The binder covers a long, mostly helical face of an Arc family DNA-binding protein from Burkholderiaceae. Leucine, valine, isoleucine and methionine side chains form a hydrophobic strip along this face, with charged and polar residues beside it. The binder is a 68-residue minibinder with two helices joined by a loop.

Target sequence: MANQDDFIKTALRLPRGLHGAIRDAAHGGGKSMNAEIIGRLQDSLRTEEVGSVLEQLKSREAELLDANRLQLEVMRGLVARADATLRAAGEALSKGAHDEANSRLLHEIAVLRDMVKATSPSKA

Starting binder: MDDREEIKRAVEELMEFFDEVEEILSDGKASPDDIVGLALGIYRPVVELYRAVLREFRRRRRRRRRRR

Folding the sequences together gives this model.
Amino acid sequence: MANQDDFIKTALRLPRGLHGAIRDAAHGGGKSMNAEIIGRLQDSLRTEEVGSVLEQLKSREAELLDANRLQLEVMRGLVARADATLRAAGEALSKGAHDEANSRLLHEIAVLRDMVKATSPSKA
Amino acid sequence: MDDREEIKRAVEELMEFFDEVEEILSDGKASPDDIVGLALGIYRPVVELYRAVLREFRRRRRRRRRRR
Repeated sequence: MANQDDFIKTALRLPRGLHGAIRDAAHGGGKSMNAEIIGRLQDSLRTEEVGSVLEQLKSREAELLDANRLQLEVMRGLVARADATLRAAGEALSKGAHDEANSRLLHEIAVLRDMVKATSPSKA
Repeated sequence: MDDREEIKRAVEELMEFFDEVEEILSDGKASPDDIVGLALGIYRPVVELYRAVLREFRRRRRRRRRRR
């Protein structure tokens, strides 16, 4: 329920031409000059607010799509690295290079661990 | 289960597996069969992590389409 205390009285100094244009528009619409001014100010703020929200949503969506694609590419790299690790260990073992295979797997585990840390969603 | 919690569990499982591999290999006495088995064992937790991440992204896309 609105009452008179919800309004704030403000004095405005308007250029004569602008004042006349607003008065003419108000009369053409069957409104007081005060109602015409309030309506135009509300419309202006609403349009600006909607435009700002749309820009924020577009920017956020672009960021999320880029992050999702990049994260999936990193995960595919992890799978490919695991496959390469298996092939490298198997090749070393087929040559009888047991110490090389052991050292290779330890090294690859350290690399894989770092890759997983870089793609983890949170450090908590 | 929440998708983020599923990803956390997949990361923890993979990290625990890495710790186990390092423990088994640290003295240099692992057999060739052990080395192959551990290398093959990397696949499962890595793929599970990949699928958990992929599942989260698909769920996010589906929610956006249905809000419109």

All structures and outcomes here are computed predictions, untested by experiment. Mutations are always in the binder, and each design is built on and compared with the running best. That is initially the starting binder, which the model cannot place on the target with confidence.

## Design 1

The mutation p.Val11Lys lies in the first helix, where the valine has no contacts to assess without a reliable pose. The design is more likely to bind, by the model, and becomes the running best. Lys11 rests against target Val116 and hydrogen bonds to Thr119. Its length probably lets it reach surface that valine cannot.

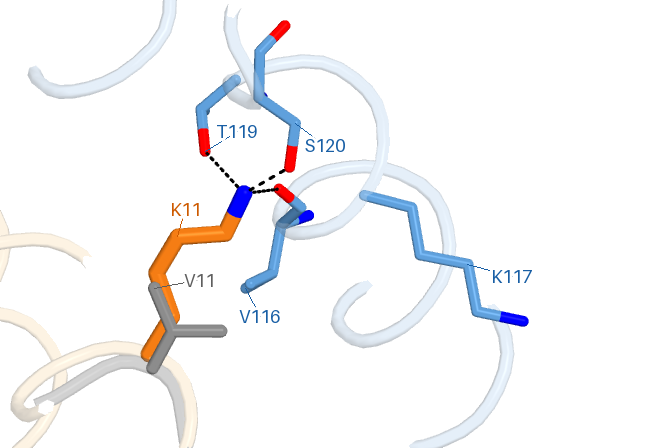
p.Val11Lys near target Val116, Thr119 and Ser120, with the old side chain gray, the new one orange and target residues blue. These views use one predicted model apiece and draw its polar contacts as dashes; the text goes by what most predictions agree on, which may be fewer bonds.

## Design 2

This design combines p.Leu25Thr, p.Leu54Ile and p.Glu56Lys. In the first helix, Leu25 sits against target Asn102, Leu105 and Leu106. In the second, Leu54 touches target Leu72 and Glu56 grazes Asn68. Predicted affinity falls, and the mutations are dropped. The pose becomes uncertain. A small polar threonine may cover the target's leucines poorly, though either other change could be responsible.

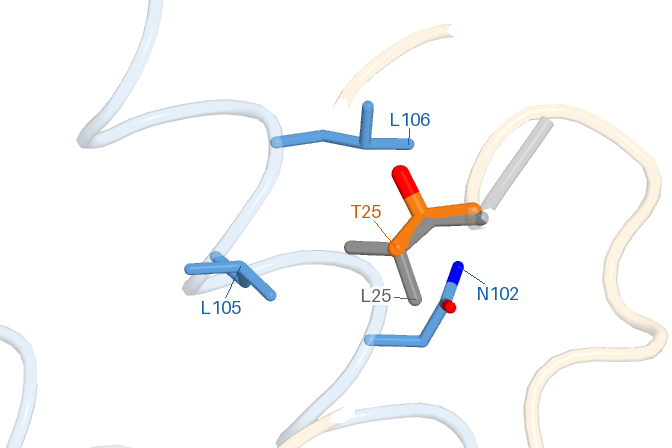
p.Leu25Thr beside target Asn102, Leu105 and Leu106.

## Design 3

Ile35, early in the second helix, nestles among target Leu93, Ala101 and Asn102, and p.Ile35Ser replaces it. The calculation disfavors the change, so isoleucine stays. No reliable placement remains. Serine is probably too small and polar to fill this largely hydrophobic spot.

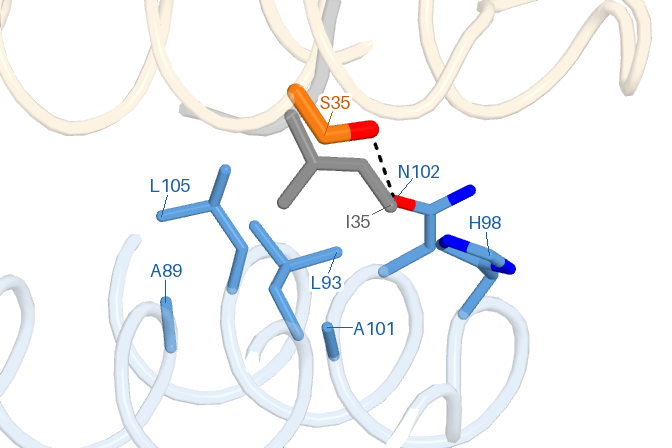
p.Ile35Ser among target Leu93, Ala101, Asn102 and their neighbors.

## Design 4

Both p.Val53Thr and p.Phe57Tyr are in the second helix. Val53 touches target Gln71, Leu72 and Met75, while Phe57 lies across Leu65, Asn68, Arg69 and Leu72. The predicted effect is positive, and both are carried forward.

The new side chains keep the same partners. Elsewhere, binder Tyr43 gains contact with target Ala82 and a hydrogen bond to the Asp83 backbone, and binder Arg64 reaches Ala62. The added hydroxyls may suit these partly polar surroundings, but neither mutation can be credited alone.

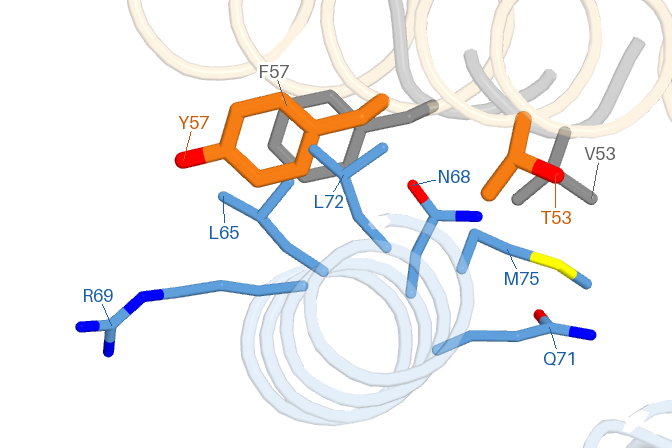
p.Phe57Tyr and p.Val53Thr along the target from Leu65 to Met75.

## Design 5

Here p.Phe18Tyr in the first helix joins p.Ala39Trp and p.Ile42Lys in the second. Phe18 contacts target Ile109, Leu112, Arg113 and Val116. Ala39 faces target Leu86 and Leu105, and Ile42 meets Ile109 and Leu112.

Predicted affinity falls sharply, and all three are discarded. The model no longer settles on a pose. Adding a hydroxyl, a bulky ring and a charge to a close-fitting hydrophobic region plausibly disrupts it, although their separate costs are unknown.

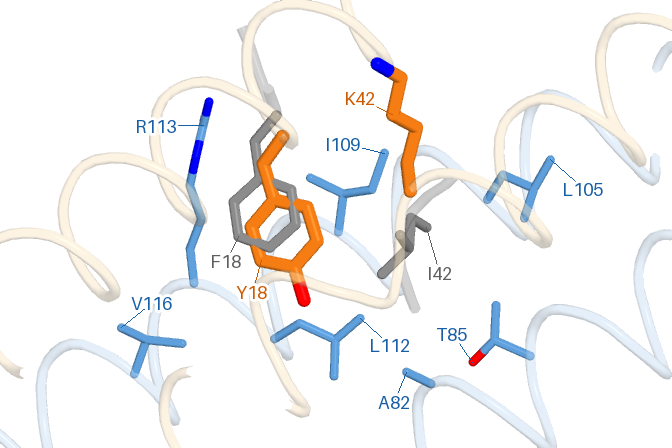
p.Phe18Tyr and p.Ile42Lys near target Leu105, Ile109, Leu112 and Val116.

## Design 6

The second helix receives p.Tyr50Phe, p.Glu56Gln and p.Tyr57Phe. Tyr50 touches target Leu72, Met75, Arg76 and Val79 and hydrogen bonds to Arg76. Glu56 brushes target Asn68, and Tyr57 spans Leu65, Asn68, Arg69 and Leu72. By the model, this design is less likely to bind, and it is set aside.

Phe50 loses the hydrogen bond and target Val79, Phe57 keeps only Asn68 and Leu72, and Gln56 skims Gln71. The contacts that binder Tyr43 and Arg64 made with the target's Asp83 backbone and Ala62 also disappear. Polar tips at positions 50 and 57 may help seat the helix near the target's arginines.

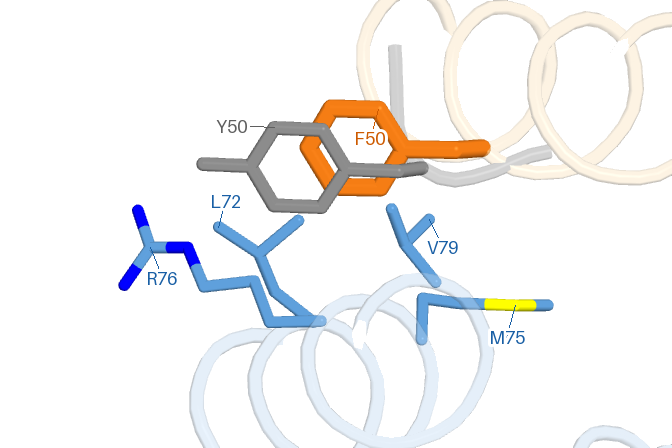
p.Tyr50Phe facing target Leu72, Met75, Arg76 and Val79.

## Design 7

The mutations are p.Lys11Ser, p.Leu25Met and p.Ser31Asn. Lys11 engages target Val116 and Thr119, Leu25 covers Asn102, Leu105 and Leu106, and Ser31 in the loop has no lasting partner. The predicted effect is strongly negative, so none is kept. Confidence in the pose is lost. Serine may lack the reach needed at position 11, and methionine may fit less snugly than leucine.

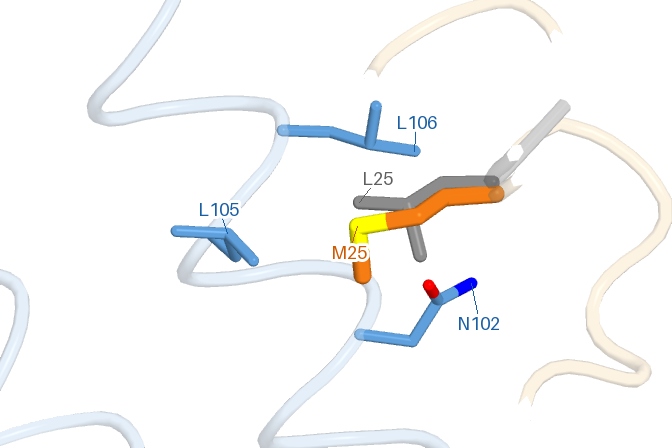
p.Leu25Met next to target Asn102, Leu105 and Leu106.

## Design 8

This design pairs p.Leu49Ile with p.Arg67Leu in the second helix. Leu49 touches target Met75, and Arg67, near the binder's end, forms a salt bridge with target Glu61. Predicted affinity rises greatly, making this the running best.

Ile49 still touches target Met75. Leu67 lies against target Leu57, Lys58 and Glu61, with a backbone hydrogen bond to Lys58. Binder Arg60 and Arg63 gain contact with target Leu64 and Glu61 respectively, while binder Ile42 loses Leu112 and binder Tyr43 loses its hydrogen bonds to Asp83. Leucine may anchor the arginine-rich end better than an exposed salt bridge does, though Ile49 could contribute too.

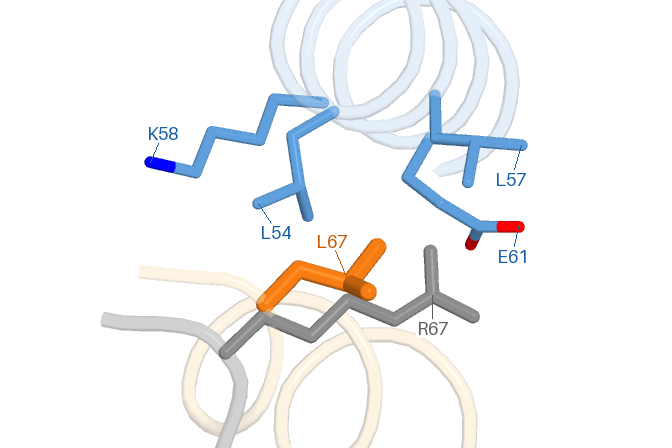
p.Arg67Leu near target Leu54, Leu57, Lys58 and Glu61.

## Design 9

Here p.Val21Ala in the first helix accompanies p.Pro45Leu and p.Tyr50Glu in the second. Val21 touches target Ile109, Pro45 has no steady partner, and Tyr50 lies against Leu72, Met75, Arg76 and Val79. The calculation favors the design, and all three mutations enter the running best.

Glu50 keeps the tyrosine's partners and forms a salt bridge with target Arg76. Ala21 only grazes target Ile109, and Leu45 stays off the interface. Binder Val47 and Glu56 gain contact with target Val79 and Asn68 respectively, while binder Phe18 loses Val116. Charge pairing and a more regular helix without proline are both plausible reasons.

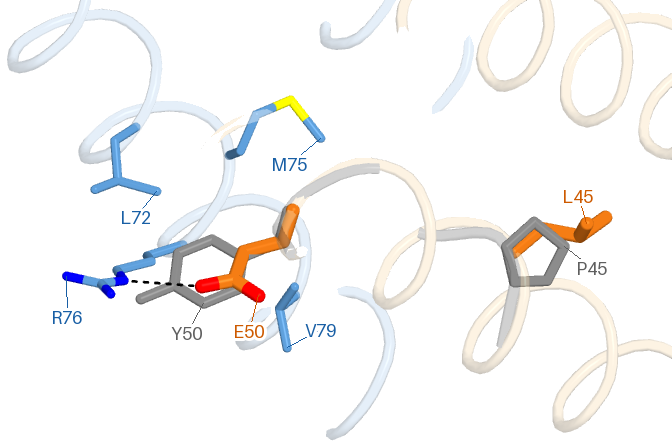
p.Tyr50Glu and p.Pro45Leu, with target Leu72, Met75, Arg76 and Val79.

## Design 10

The pair p.Phe18Ile and p.Val47Lys alters both helices. Phe18 contacts target Ile109, Leu112 and Arg113, and Val47 touches Val79. Predicted affinity is about level, and the running best stands.

Ile18 keeps target Ile109 and Arg113, and Lys47 still meets Val79. Binder Val46 picks up target Leu112 as position 18 loses it, amid other small gains and losses. Such compensation may explain why a smaller hydrophobic residue is tolerated.

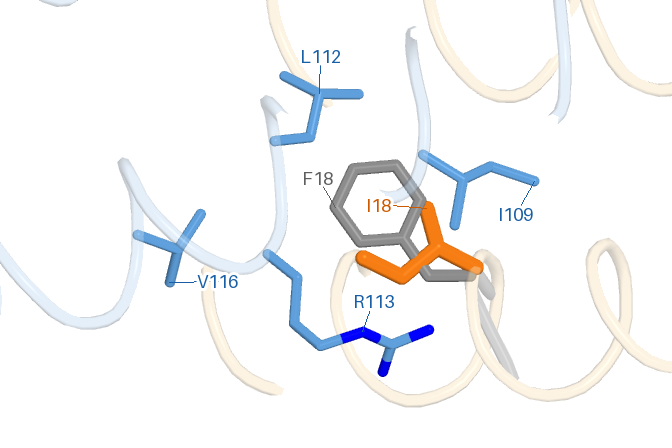
p.Phe18Ile beside target Ile109, Leu112, Arg113 and Val116.

## Design 11

This design carries p.Leu25His and p.Arg68Glu. Leu25 covers target Asn102, Leu105 and Leu106, with a backbone hydrogen bond to Asn102. The terminal Arg68 makes a backbone hydrogen bond with target Lys58. The design is much less likely to bind, by the model, and is not kept.

His25 retains only target Leu106, and Glu68 has no stable contact. Binder Lys11, Glu22 and Val46 also lose contacts, while Phe18 and Tyr43 gain some. Histidine probably fits the leucine patch poorly, but the terminal charge reversal may share the blame.

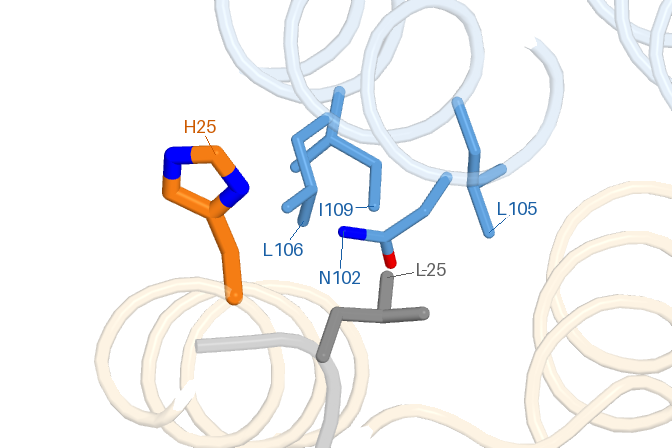
p.Leu25His near target Asn102, Leu105, Leu106 and Ile109.

## Design 12

The mutations are p.Met15Phe and p.Arg44Ile. Met15, in the first helix, lies on target Arg113, Val116 and Lys117, while Arg44 in the second has no steady partner. The predicted effect is neutral, and neither is adopted. Phe15 covers the same residues and Ile44 remains out of contact. Binder Leu14 gains target Val116 as binder Thr53 loses Met75, so the interface changes little overall.

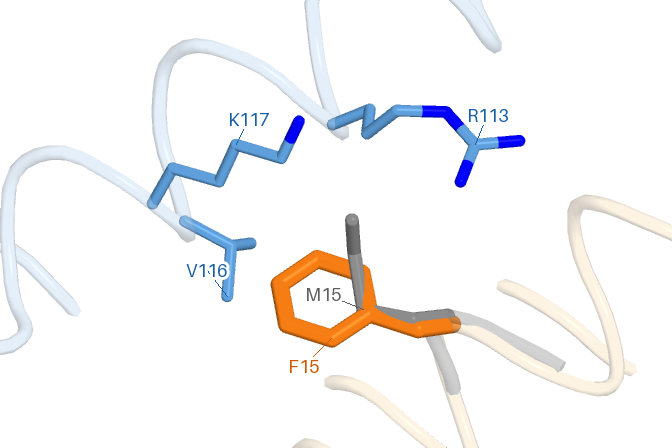
p.Met15Phe against target Arg113, Val116 and Lys117.

## Design 13

Now p.Met15Phe is made alone, replacing the methionine that touches target Arg113, Val116 and Lys117. The calculation shows no clear preference, so Met15 stays. The ring keeps those partners, while binder Lys11 loses its hydrogen bond to the target Thr119 backbone and binder Thr53 loses Met75. Extra bulk seems to add nothing here.

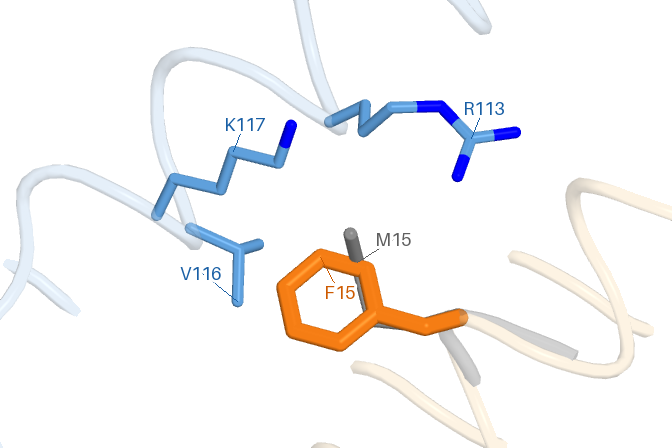
p.Met15Phe with target Arg113, Val116 and Lys117.

## Design 14

This design combines p.Lys11Met with p.Thr53Val. Lys11 touches target Val116 and hydrogen bonds to Thr119, and Thr53 contacts Gln71, Leu72 and Met75. Predicted affinity hardly moves, and the running best is retained.

Met11 makes only glancing contacts, including target Val116 and Thr119, and Val53 keeps Gln71 and Leu72. Binder Arg4 gains a hydrogen bond to target Gln71. Neither the lysine's hydrogen bonds nor the threonine's hydroxyl appears essential at this stage, so length may matter more than charge at position 11.

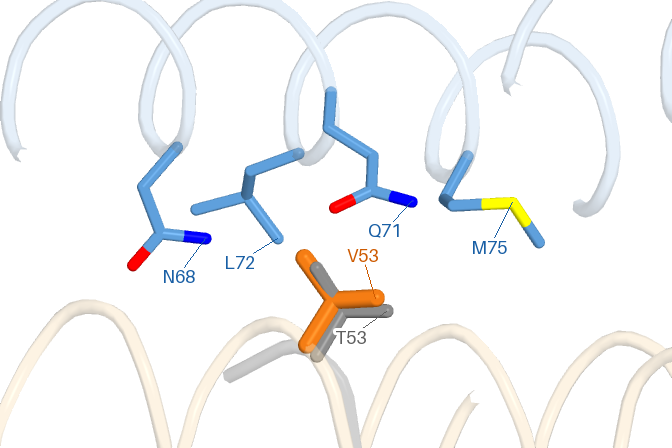
p.Thr53Val near target Asn68, Gln71, Leu72 and Met75.

## Design 15

The mutations p.Glu22Asp and p.Leu40Trp fall one in each helix. Glu22 touches target Leu106 and Ile109 and forms a salt bridge with Arg113, while Leu40 meets Leu86. The design is about as likely to bind, by the model, and is not carried forward. Asp22 loses the hydrophobic contacts but keeps the salt bridge, perhaps the more useful interaction. Trp40 still touches target Leu86.

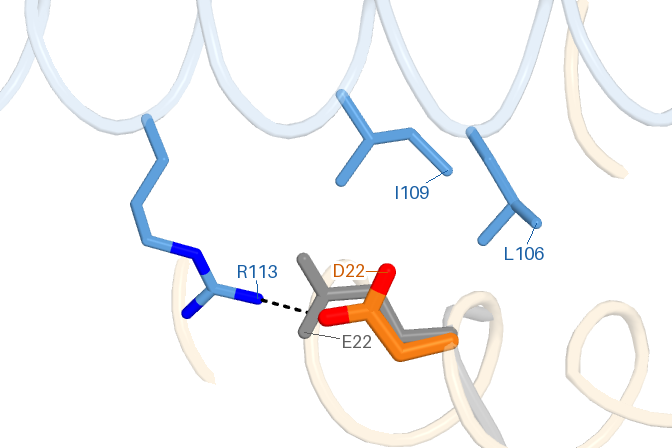
p.Glu22Asp beside target Leu106, Ile109 and Arg113.

## Design 16

Near the end of the second helix, p.Arg65Leu replaces an arginine with no lasting target contact. The predicted effect is negligible, and arginine stays. The leucine finds no partner either, suggesting that a hydrophobic residue in this stretch helps only where it meets the target.

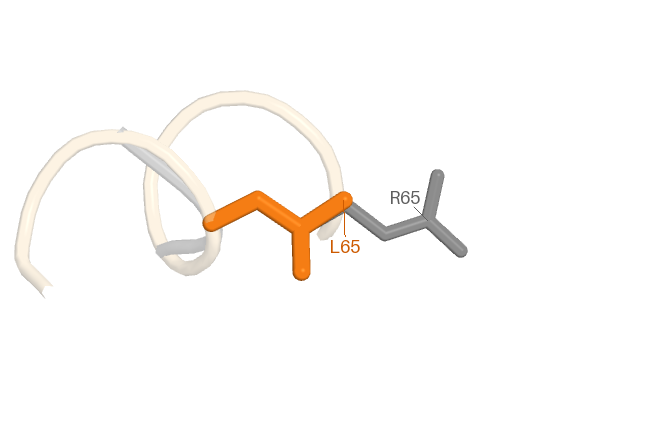
p.Arg65Leu, with no target residue close enough to be drawn.

## Design 17

Both p.Arg4Leu and p.Met15Glu are in the first helix. Arg4 has no steady partner, and Met15 touches target Arg113, Val116 and Lys117. The calculation neither favors nor disfavors the pair, which is left out. Leu4 makes no stable contact. Glu15 gives up target Val116 and Lys117 but forms a salt bridge with Arg113, possibly an even trade.

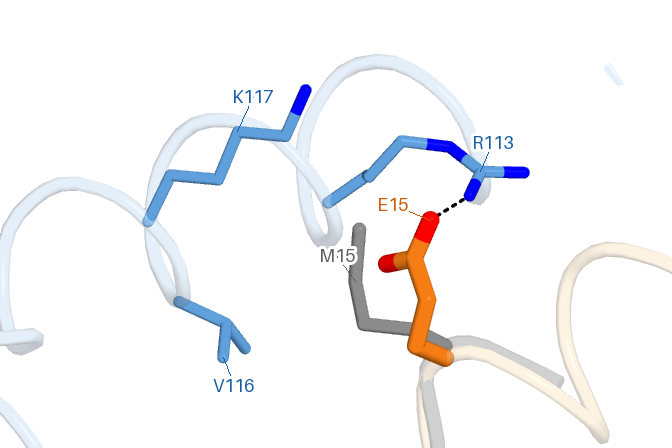
p.Met15Glu near target Arg113, Val116 and Lys117.

## Design 18

This design has p.Lys8Glu in the first helix and p.Val46Ile and p.Arg61Lys in the second. Lys8 lacks a steady partner, Val46 contacts target Leu78, Val79 and Ala82, and Arg61 brushes target Leu65. Predicted affinity is essentially unchanged, so the running best holds.

Glu8 hydrogen bonds to target Ser120, Ile46 exchanges Ala82 for Leu112, and Lys61 still just reaches Leu65. Binder Leu14 gains a contact while Thr53 and Arg64 lose some, and these shifts may cancel out.

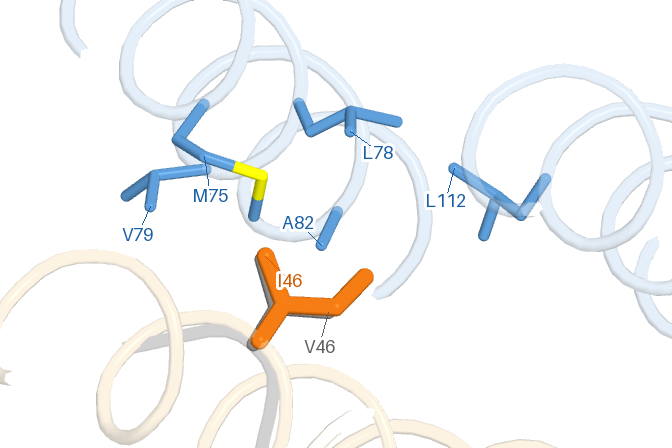
p.Val46Ile among target Met75, Leu78, Val79, Ala82 and Leu112.

## The final binder

Design 9 is the best overall, with a confidently modelled interface and far higher predicted affinity than the start. It carries p.Val11Lys, p.Val21Ala, p.Pro45Leu, p.Leu49Ile, p.Tyr50Glu, p.Val53Thr, p.Phe57Tyr and p.Arg67Leu.

Final sequence: MDDREEIKRAKEELMEFFDEAEEILSDGKASPDDIVGLALGIYRLVVEIERATLREYRRRRRRRRRLR

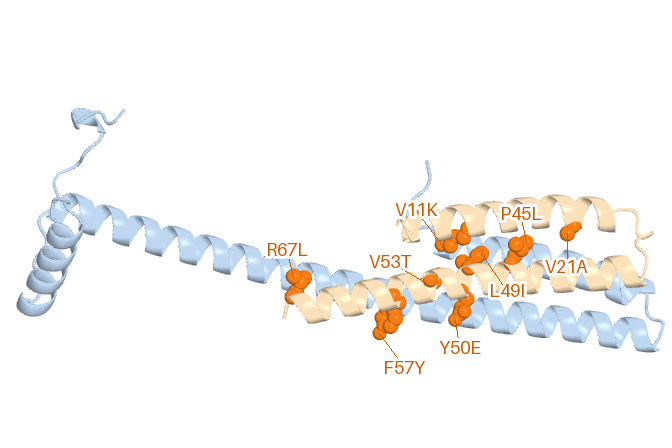
The final complex, with the target pale blue, the binder pale orange and side chains that differ from the start as orange spheres.

## What this target wants

The predictions favor hydrophobic side chains along the target's nonpolar strip. Binder Ile35 against target Leu93 and Ala101 has the most direct support. Binder Leu25 on target Leu105 and Leu106 also looks important, since every design replacing it is disfavored, though always with other mutations present. Binder Phe18, Ala39, Ile42 and Val46 cover much of the remaining strip, and isoleucine is tolerated at 18 and 46.

At the margins, the favored designs place acids opposite target arginines, with binder Glu50 at Arg76 and binder Asp19 and Glu22 at Arg113. They also have a long side chain at position 11 near target Val116 and Thr119, tyrosine at 57 near target Leu65 and Arg69, and leucine at 67 near target Glu61, where binder Arg60 forms a salt bridge. Position 15 accepts varied chemistry, and hydrophobic replacements off the interface at 4, 44 and 65 bring no predicted gain.

The predictions argue against a small polar residue at 35. More tentatively, they argue against replacing Leu25, shortening residue 11, removing the polar groups at 50 and 57 together, or adding bulk at 39 and charge at 42.